Researcher: The target is a DUF4145 domain-containing protein from Arthrobacter.

Target sequence: MDGTTNNADTRMGTMATIKCGWCGTSGHASEMGPGIRPAYRAGLPYHLPTIQSAFTCDNCDRLVIGSYFGIEYPGFSTDEVIGPDDIEEFWRRNPPTKWSPEYVQGQQYADVPEHIASAAGEAHKNASVGSNMSAILMARTVLEATAKDKDVTSGSLYQKIDALAEKELIRRSTQSAAHVIRDFGNDMAHGDISKLVDPEDAEALLTLMDLVLHEIYQMTATTDALKAKFAARKKPEDRQN

Starting minibinder: MSKLDRKRADLMKRLREKYRELGYSEEEVDEEMRKVEARMSKVRSKVAIIMILVQQSNSVIDQIKFKKLLREYGFL

The two are predicted to dock like this:
Amino acid sequence: MDGTTNNADTRMGTMATIKCGWCGTSGHASEMGPGIRPAYRAGLPYHLPTIQSAFTCDNCDRLVIGSYFGIEYPGFSTDEVIGPDDIEEFWRRNPPTKWSPEYVQGQQYADVPEHIASAAGEAHKNASVGSNMSAILMARTVLEATAKDKDVTSGSLYQKIDALAEKELIRRSTQSAAHVIRDFGNDMAHGDISKLVDPEDAEALLTLMDLVLHEIYQMTATTDALKAKFAARKKPEDRQN
Amino acid sequence: MSKLDRKRADLMKRLREKYRELGYSEEEVDEEMRKVEARMSKVRSKVAIIMILVQQSNSVIDQIKFKKLLREYGFL
Repeated sequence: MDGTTNNADTRMGTMATIKCGWCGTSGHASEMGPGIRPAYRAGLPYHLPTIQSAFTCDNCDRLVIGSYFGIEYPGFSTDEVIGPDDIEEFWRRNPPTKWSPEYVQGQQYADVPEHIASAAGEAHKNASVGSNMSAILMARTVLEATAKDKDVTSGSLYQKIDALAEKELIRRSTQSAAHVIRDFGNDMAHGDISKLVDPEDAEALLTLMDLVLHEIYQMTATTDALKAKFAARKKPEDRQN
Repeated sequence: MSKLDRKRADLMKRLREKYRELGYSEEEVDEEMRKVEARMSKVRSKVAIIMILVQQSNSVIDQIKFKKLLREYGFL
């Protein structure tokens, strides 16, 4: 057990694996002090991490926030500020589940029209820095542009999603998921920007956006490419007769 | 039981069925469901939990389709 800290050791806390949202490097980030247990406050976003800490990216030296959203609490304090020994033990057992800013890569939108893919990437980038209303508005724009690309131009966003499903461009499960967001999510999909936006509401709409793009553009392209590759491989057998 | 709780339960049941269709043993199904439940436990919103289940179900459906394609062309 290495419980004794030497004087020359500059590490003050736990190192964690990160894909850094600033520099894009896959590497490590070093914890920079106490854990913070955020408290609910009226008028602020509802969904808060269970524990968060500041870290420094070991590659670019910029500050990042490591967050844990699970149900495990440090078993050592109810305070909003958790001391270095207790938080070091917590992070060792429970690596951060989210990083802010999040690294966002445009490659996940292969086969999506460029203007739609660009907007989808911006939606995720906005969410990663807590600009959740901007993320929601951009996701709505992506879904509207996708519907327009498929000649669905009238009605509300959700009527457009219904029309996409009727055209068999998206799955019934995706259509049903859109209705769950409409019926039980916050009312941001209906355009009421006067309310504070919960990060999980933004994430739900972004997940719907990604499902729609995958089903309309990416799955079709992947399936067709695989069928063509398999059909070509079969042809050598036919030619040996 | 709320409408979302019923939908969550239905999606969990259907997800198990899809893993079995993929050819997983009951031990393998239980392991995959534990992973899914671990993801769900990190999230507080019932709507977000539904989206996790939908996303995972669609992924398994795609794997089933790919496996069927491999069998059709004699690779399995």

Modeller: Every structure and binding outcome here is a computed prediction, not an experimental measurement.

Researcher: What does the first step, K7Y/M51I/L69F in the binder, do?

Modeller: It ranks far worse than the start, with no reliable placement on the target. Originally, K7 in helix 1 hydrogen-bonds to target S176. In helix 3, M51 lies against target A177, I181, A204, T207 and L208, and L69 against target L226, K227 and F230. The replacements come together, so none can be singled out.

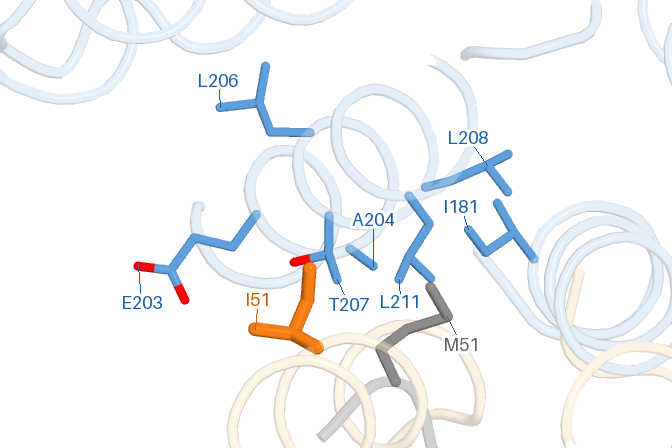
M51I is overlaid on the earlier pose near target I181, A204, T207 and L208, with the old side chain gray, the new one orange and target residues blue. Each close-up shows one of several predicted models, with close polar atoms joined by dashes; the discussion ignores those that don't recur across predictions.

Researcher: What about K65E, in helix 3?

Modeller: This ranks far worse, and the binder has no dependable pose. K65 makes no lasting target contact, so the contacts don't explain the cost of reversing its charge.

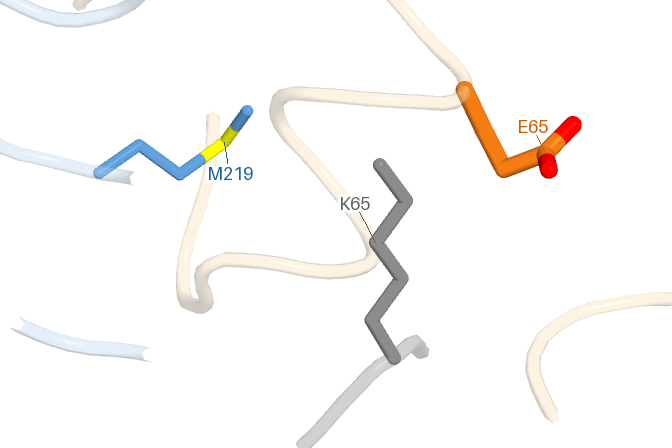
K65E is overlaid on the earlier pose beside target M219.

Researcher: And I50H/V54M/N58D, in the same helix?

Modeller: The variant ranks far worse and cannot be placed confidently. At the start, I50 touches target V180, V54 touches target S173 and A177, and N58 hydrogen-bonds to target R171, S173, T174 and E215. A polar ring on a nonpolar patch, a longer side chain or an acid near E215 could each be responsible.

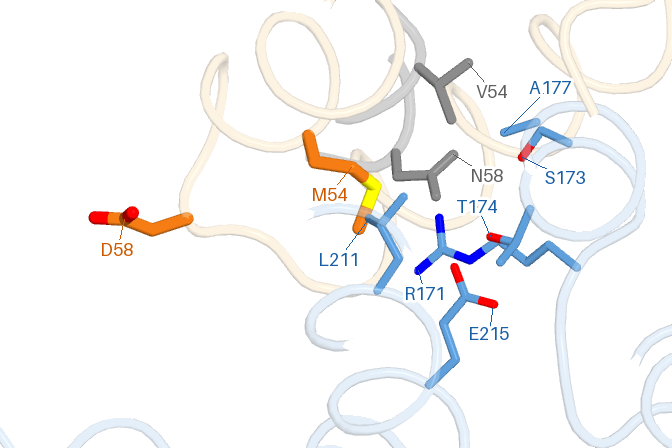
N58D and V54M are overlaid on the earlier pose near target R171, S173, A177 and E215.

Researcher: How does L69F fare alone?

Modeller: It ranks worse. Phenylalanine keeps leucine's contacts with target L226 and F230 but loses K227, suggesting that a flat ring fits here less well than a branched chain.

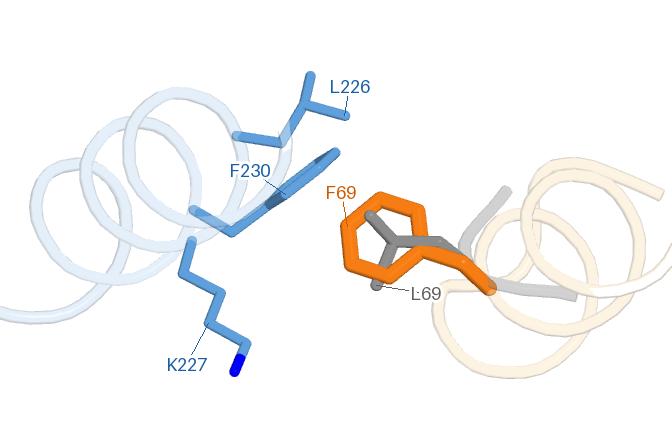
L69F is shown with target L226, K227 and F230.

Researcher: What happens with A48R, in helix 3?

Modeller: It ranks far worse, leaving the pose uncertain. A48 only grazes target E200. Arginine might pair with that acid in principle, but perhaps there is no room for it.

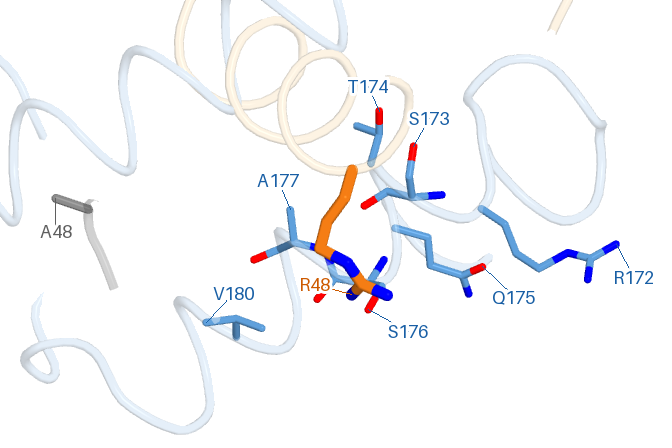
A48R is overlaid on the earlier pose, with target R172, S173, S176, A177 and V180.

Researcher: And K7Y by itself?

Modeller: That ranks far worse, without a credible pose. Lysine hydrogen-bonds to target S176 and rests on V180, and a rigid ring may not suit that arrangement. This replacement is enough to produce a drop like the first step's.

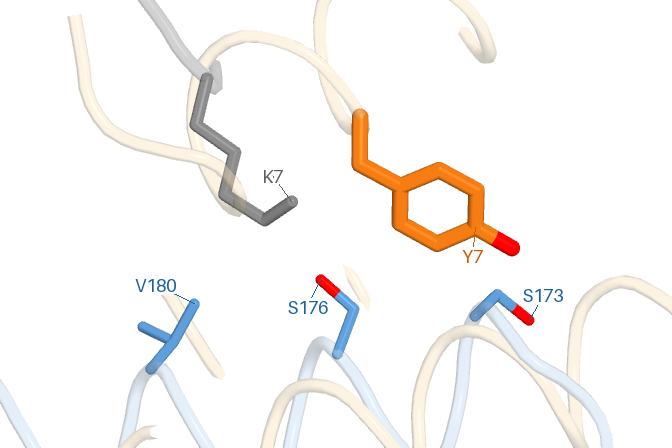
K7Y is overlaid on the earlier pose near target S173, S176 and V180.

Researcher: Where does L4F/R44A/L69F land?

Modeller: It ranks far worse, with no trustworthy placement. The original L4, in helix 1, touches target F184, while loop residue R44 touches target H47 and makes a backbone hydrogen bond to E200. L69F alone costs less, so the other replacements probably add to the damage.

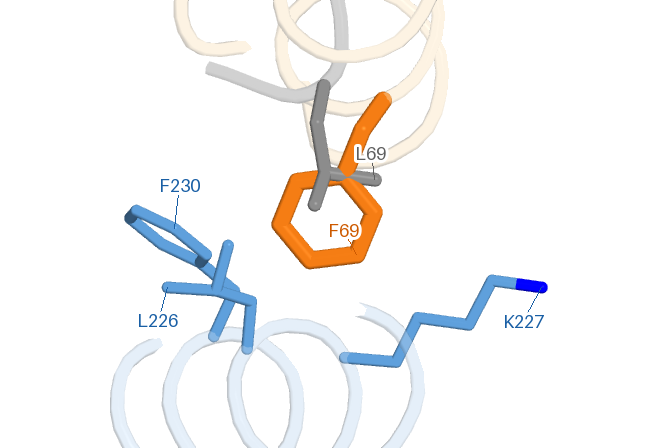
L69F is shown near target L226, K227 and F230.

Researcher: What about K7Y/S57I/I61V?

Modeller: It ranks better and becomes the incumbent. The pose shifts, and Y7 now lies against target H179, V180 and D183, hydrogen-bonding to D183. In helix 3, I57 reaches target S173 where serine had no steady partner, and V61 settles against target R171, which isoleucine only brushed. Binder V47 gains target D201 and A204, while the binder's loop gives up its backbone hydrogen bonds to E200.

Since K7Y alone ranks far worse, the tyrosine appears to need one or both of its companions, perhaps to favor the shifted pose.

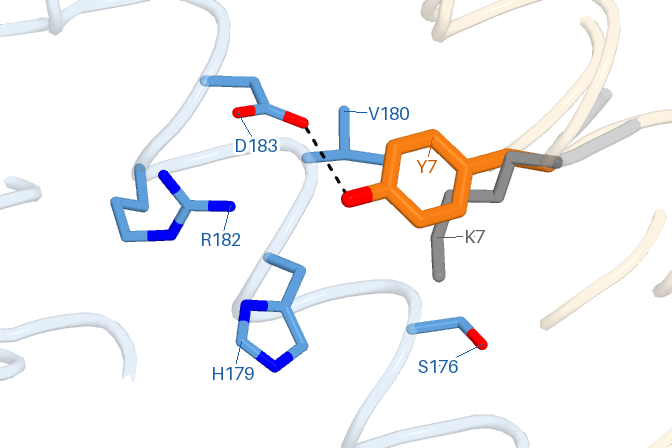
K7Y is shown near target H179, V180 and D183, with the old binder overlaid on the new pose.

Researcher: With those carried forward, what does R14Q do in helix 1?

Modeller: It ranks better, making this the new incumbent. R14 hydrogen-bonds to target S176 and the backbone of R172, but puts a positive charge beside that arginine. Neutral glutamine stays against R172 and hydrogen-bonds to the backbone of target S173. Binder D10 and E17 now form salt bridges with R172, so relief of repulsion is a plausible reason.

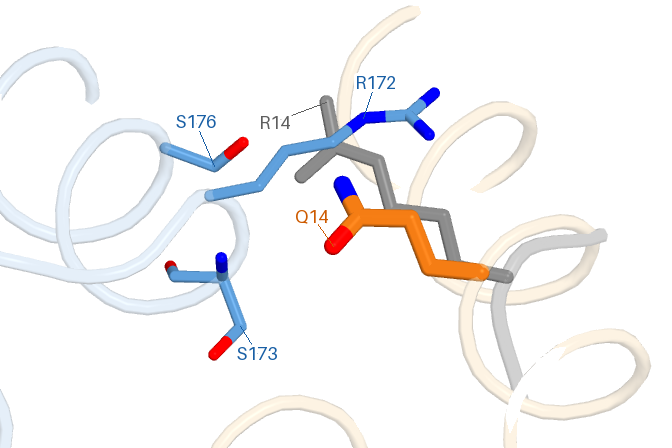
R14Q is shown with target R172, S173 and S176.

Researcher: How does L4K/E17D/F66E compare?

Modeller: It ranks about level, and the incumbent stays. Position 4 moves from target V180 to F184, the shorter D17 loses the salt bridge to target R172, and E66 in helix 3 still touches target L226 and F230. Either these positions are tolerant or their effects cancel.

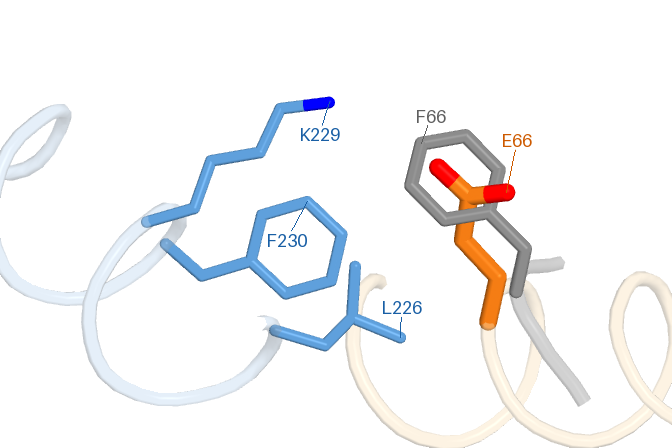
F66E is shown with target L226, K229 and F230.

Researcher: And Q14E/L69F/Y73F?

Modeller: This combination ranks worse. E14 keeps the hydrogen bond to target S173, but binder D10 loses its salt bridge to R172. F69 no longer touches target L226. Without tyrosine's hydroxyl, F73 in helix 3 still lies against target F230, A231 and K234, though the backbone hydrogen bond to K234 is gone. L69F is a suspect from its earlier result, but isn't isolated here.

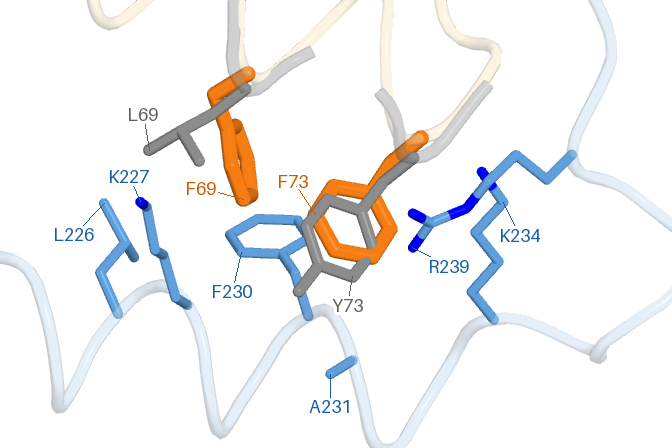
Y73F and L69F are shown with target L226, K227, F230, A231 and K234.

Researcher: What does L4E change?

Modeller: The ranking is essentially unchanged. Leucine's contact with target V180 gives way to a glancing one with F184, and binder Q14 gains a hydrogen bond to target S176. Together with L4K, this suggests that position 4 need not be hydrophobic.

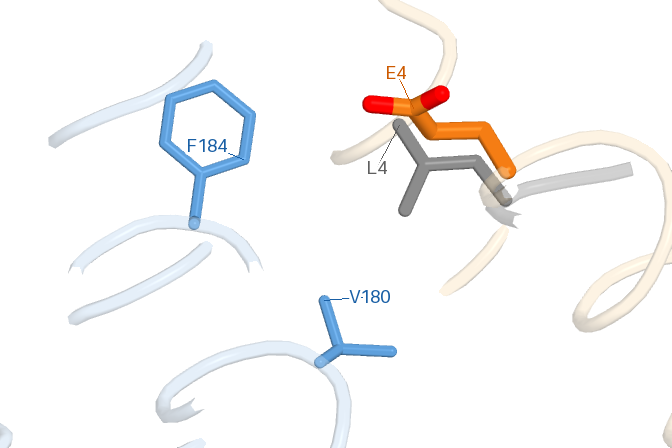
L4E is shown with target V180 and F184.

Researcher: What about D62P, in helix 3?

Modeller: Proline ranks worse. The salt bridge from D62 to target R171 disappears, with no steady contact in its place. Proline also lacks the backbone NH that a helix uses, so lost charge and helix strain could both contribute. Elsewhere, binder Y7 loses its packing against target D183, and binder N58 its hydrogen bond to target S173.

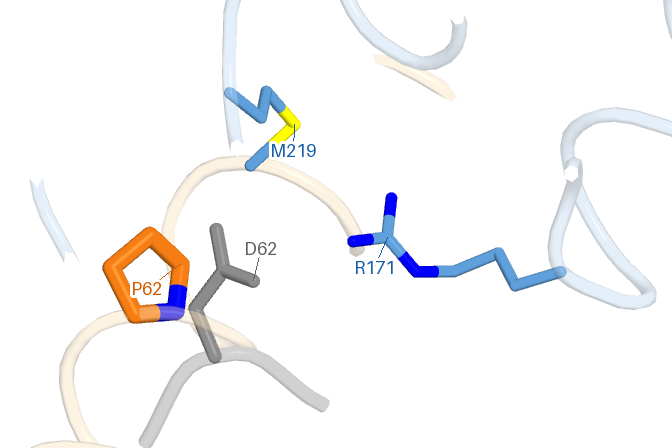
D62P is shown with target R171 and M219.

Researcher: And L70A, further along that helix?

Modeller: It ranks about the same as the incumbent. Alanine still reaches target F230, so leucine's bulk seems dispensable. The same Y7 and N58 contacts vanish as with D62P, which makes them unlikely to explain that step's decline.

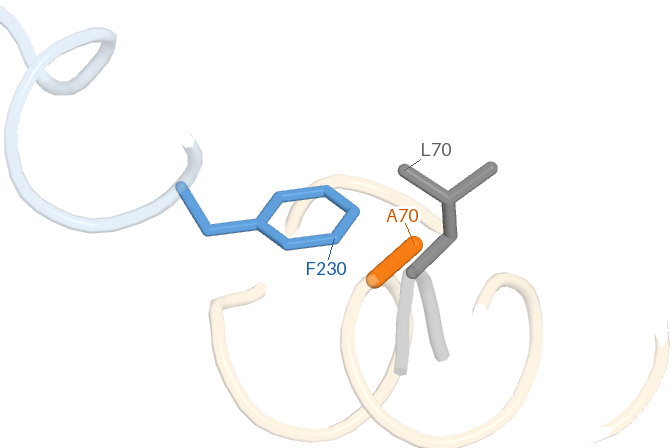
L70A is shown beside target F230.

Researcher: How does M51L/N58W/L69V do?

Modeller: It ranks worse. L51 keeps methionine's contacts with target A204, T207 and L208. W58 trades the hydrogen bond to target S173 for one to T174 and spreads across R171, L211, H214 and E215, while the shorter V69 loses target L226. Binder V54 and V61 also lose contacts, so the large ring may displace its neighbors, though no single replacement can be blamed.

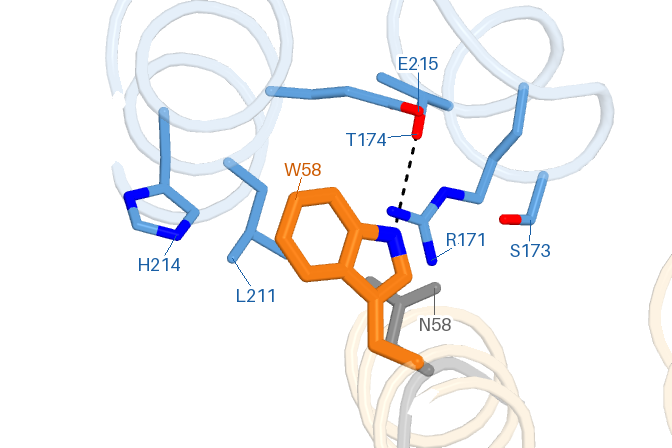
N58W is shown with target R171, S173, T174, L211, H214 and E215.

Researcher: And L11Y/E17Q/V61W?

Modeller: The variant ranks worse. Y11 in helix 1 keeps leucine's contacts with target S173 and S176 and adds hydrogen bonds to the backbone of S173 and A177, but binder Q14 loses its own bond to S173. Neutral Q17 gives up the salt bridge to target R172, and W61 touches R171 as valine did. Crowding is possible, but the contacts don't settle the cause.

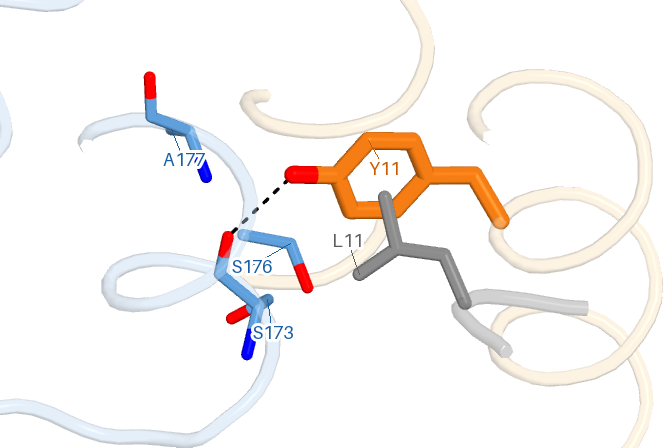
L11Y is shown with target S173, S176 and A177.

Researcher: Which design is best overall?

Modeller: The incumbent carrying K7Y/R14Q/S57I/I61V, which ranks far better than the start and has a confidently predicted interface.

Its sequence: MSKLDRYRADLMKQLREKYRELGYSEEEVDEEMRKVEARMSKVRSKVAIIMILVQQINSVVDQIKFKKLLREYGFL

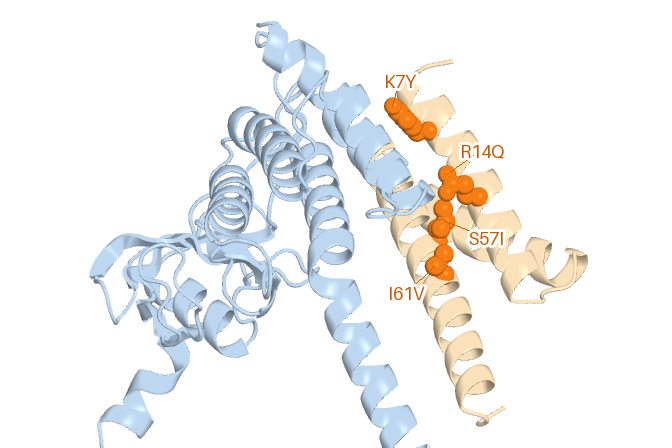
The final complex shows the target in pale blue, the binder in pale orange and side chains that differ from the start as orange spheres.

Researcher: What does this target want from a binder?

Modeller: The predictions favor a nonpolar face on helix 3, with binder V47, I50, M51 and V54 covering target A177, V180, F184, A204 and L208. Further along, binder F66, L69, Y73 and F75 gather around target F230. Leucine is preferred to phenylalanine at 69, while positions 4 and 70 appear forgiving.

Around target R171 and R172, they favor acids at binder 10 and 62, neutral glutamine at 14, and the existing asparagine at 58. Tyrosine at 7, facing target D183, is favored only in the company of I57 and V61, whose separate roles are untested.

They argue against arginine at binder 14 or 48, glutamate at 65 and proline at 62. Large rings at 11, 58 and 61 also call for caution, though each appears only in a combination.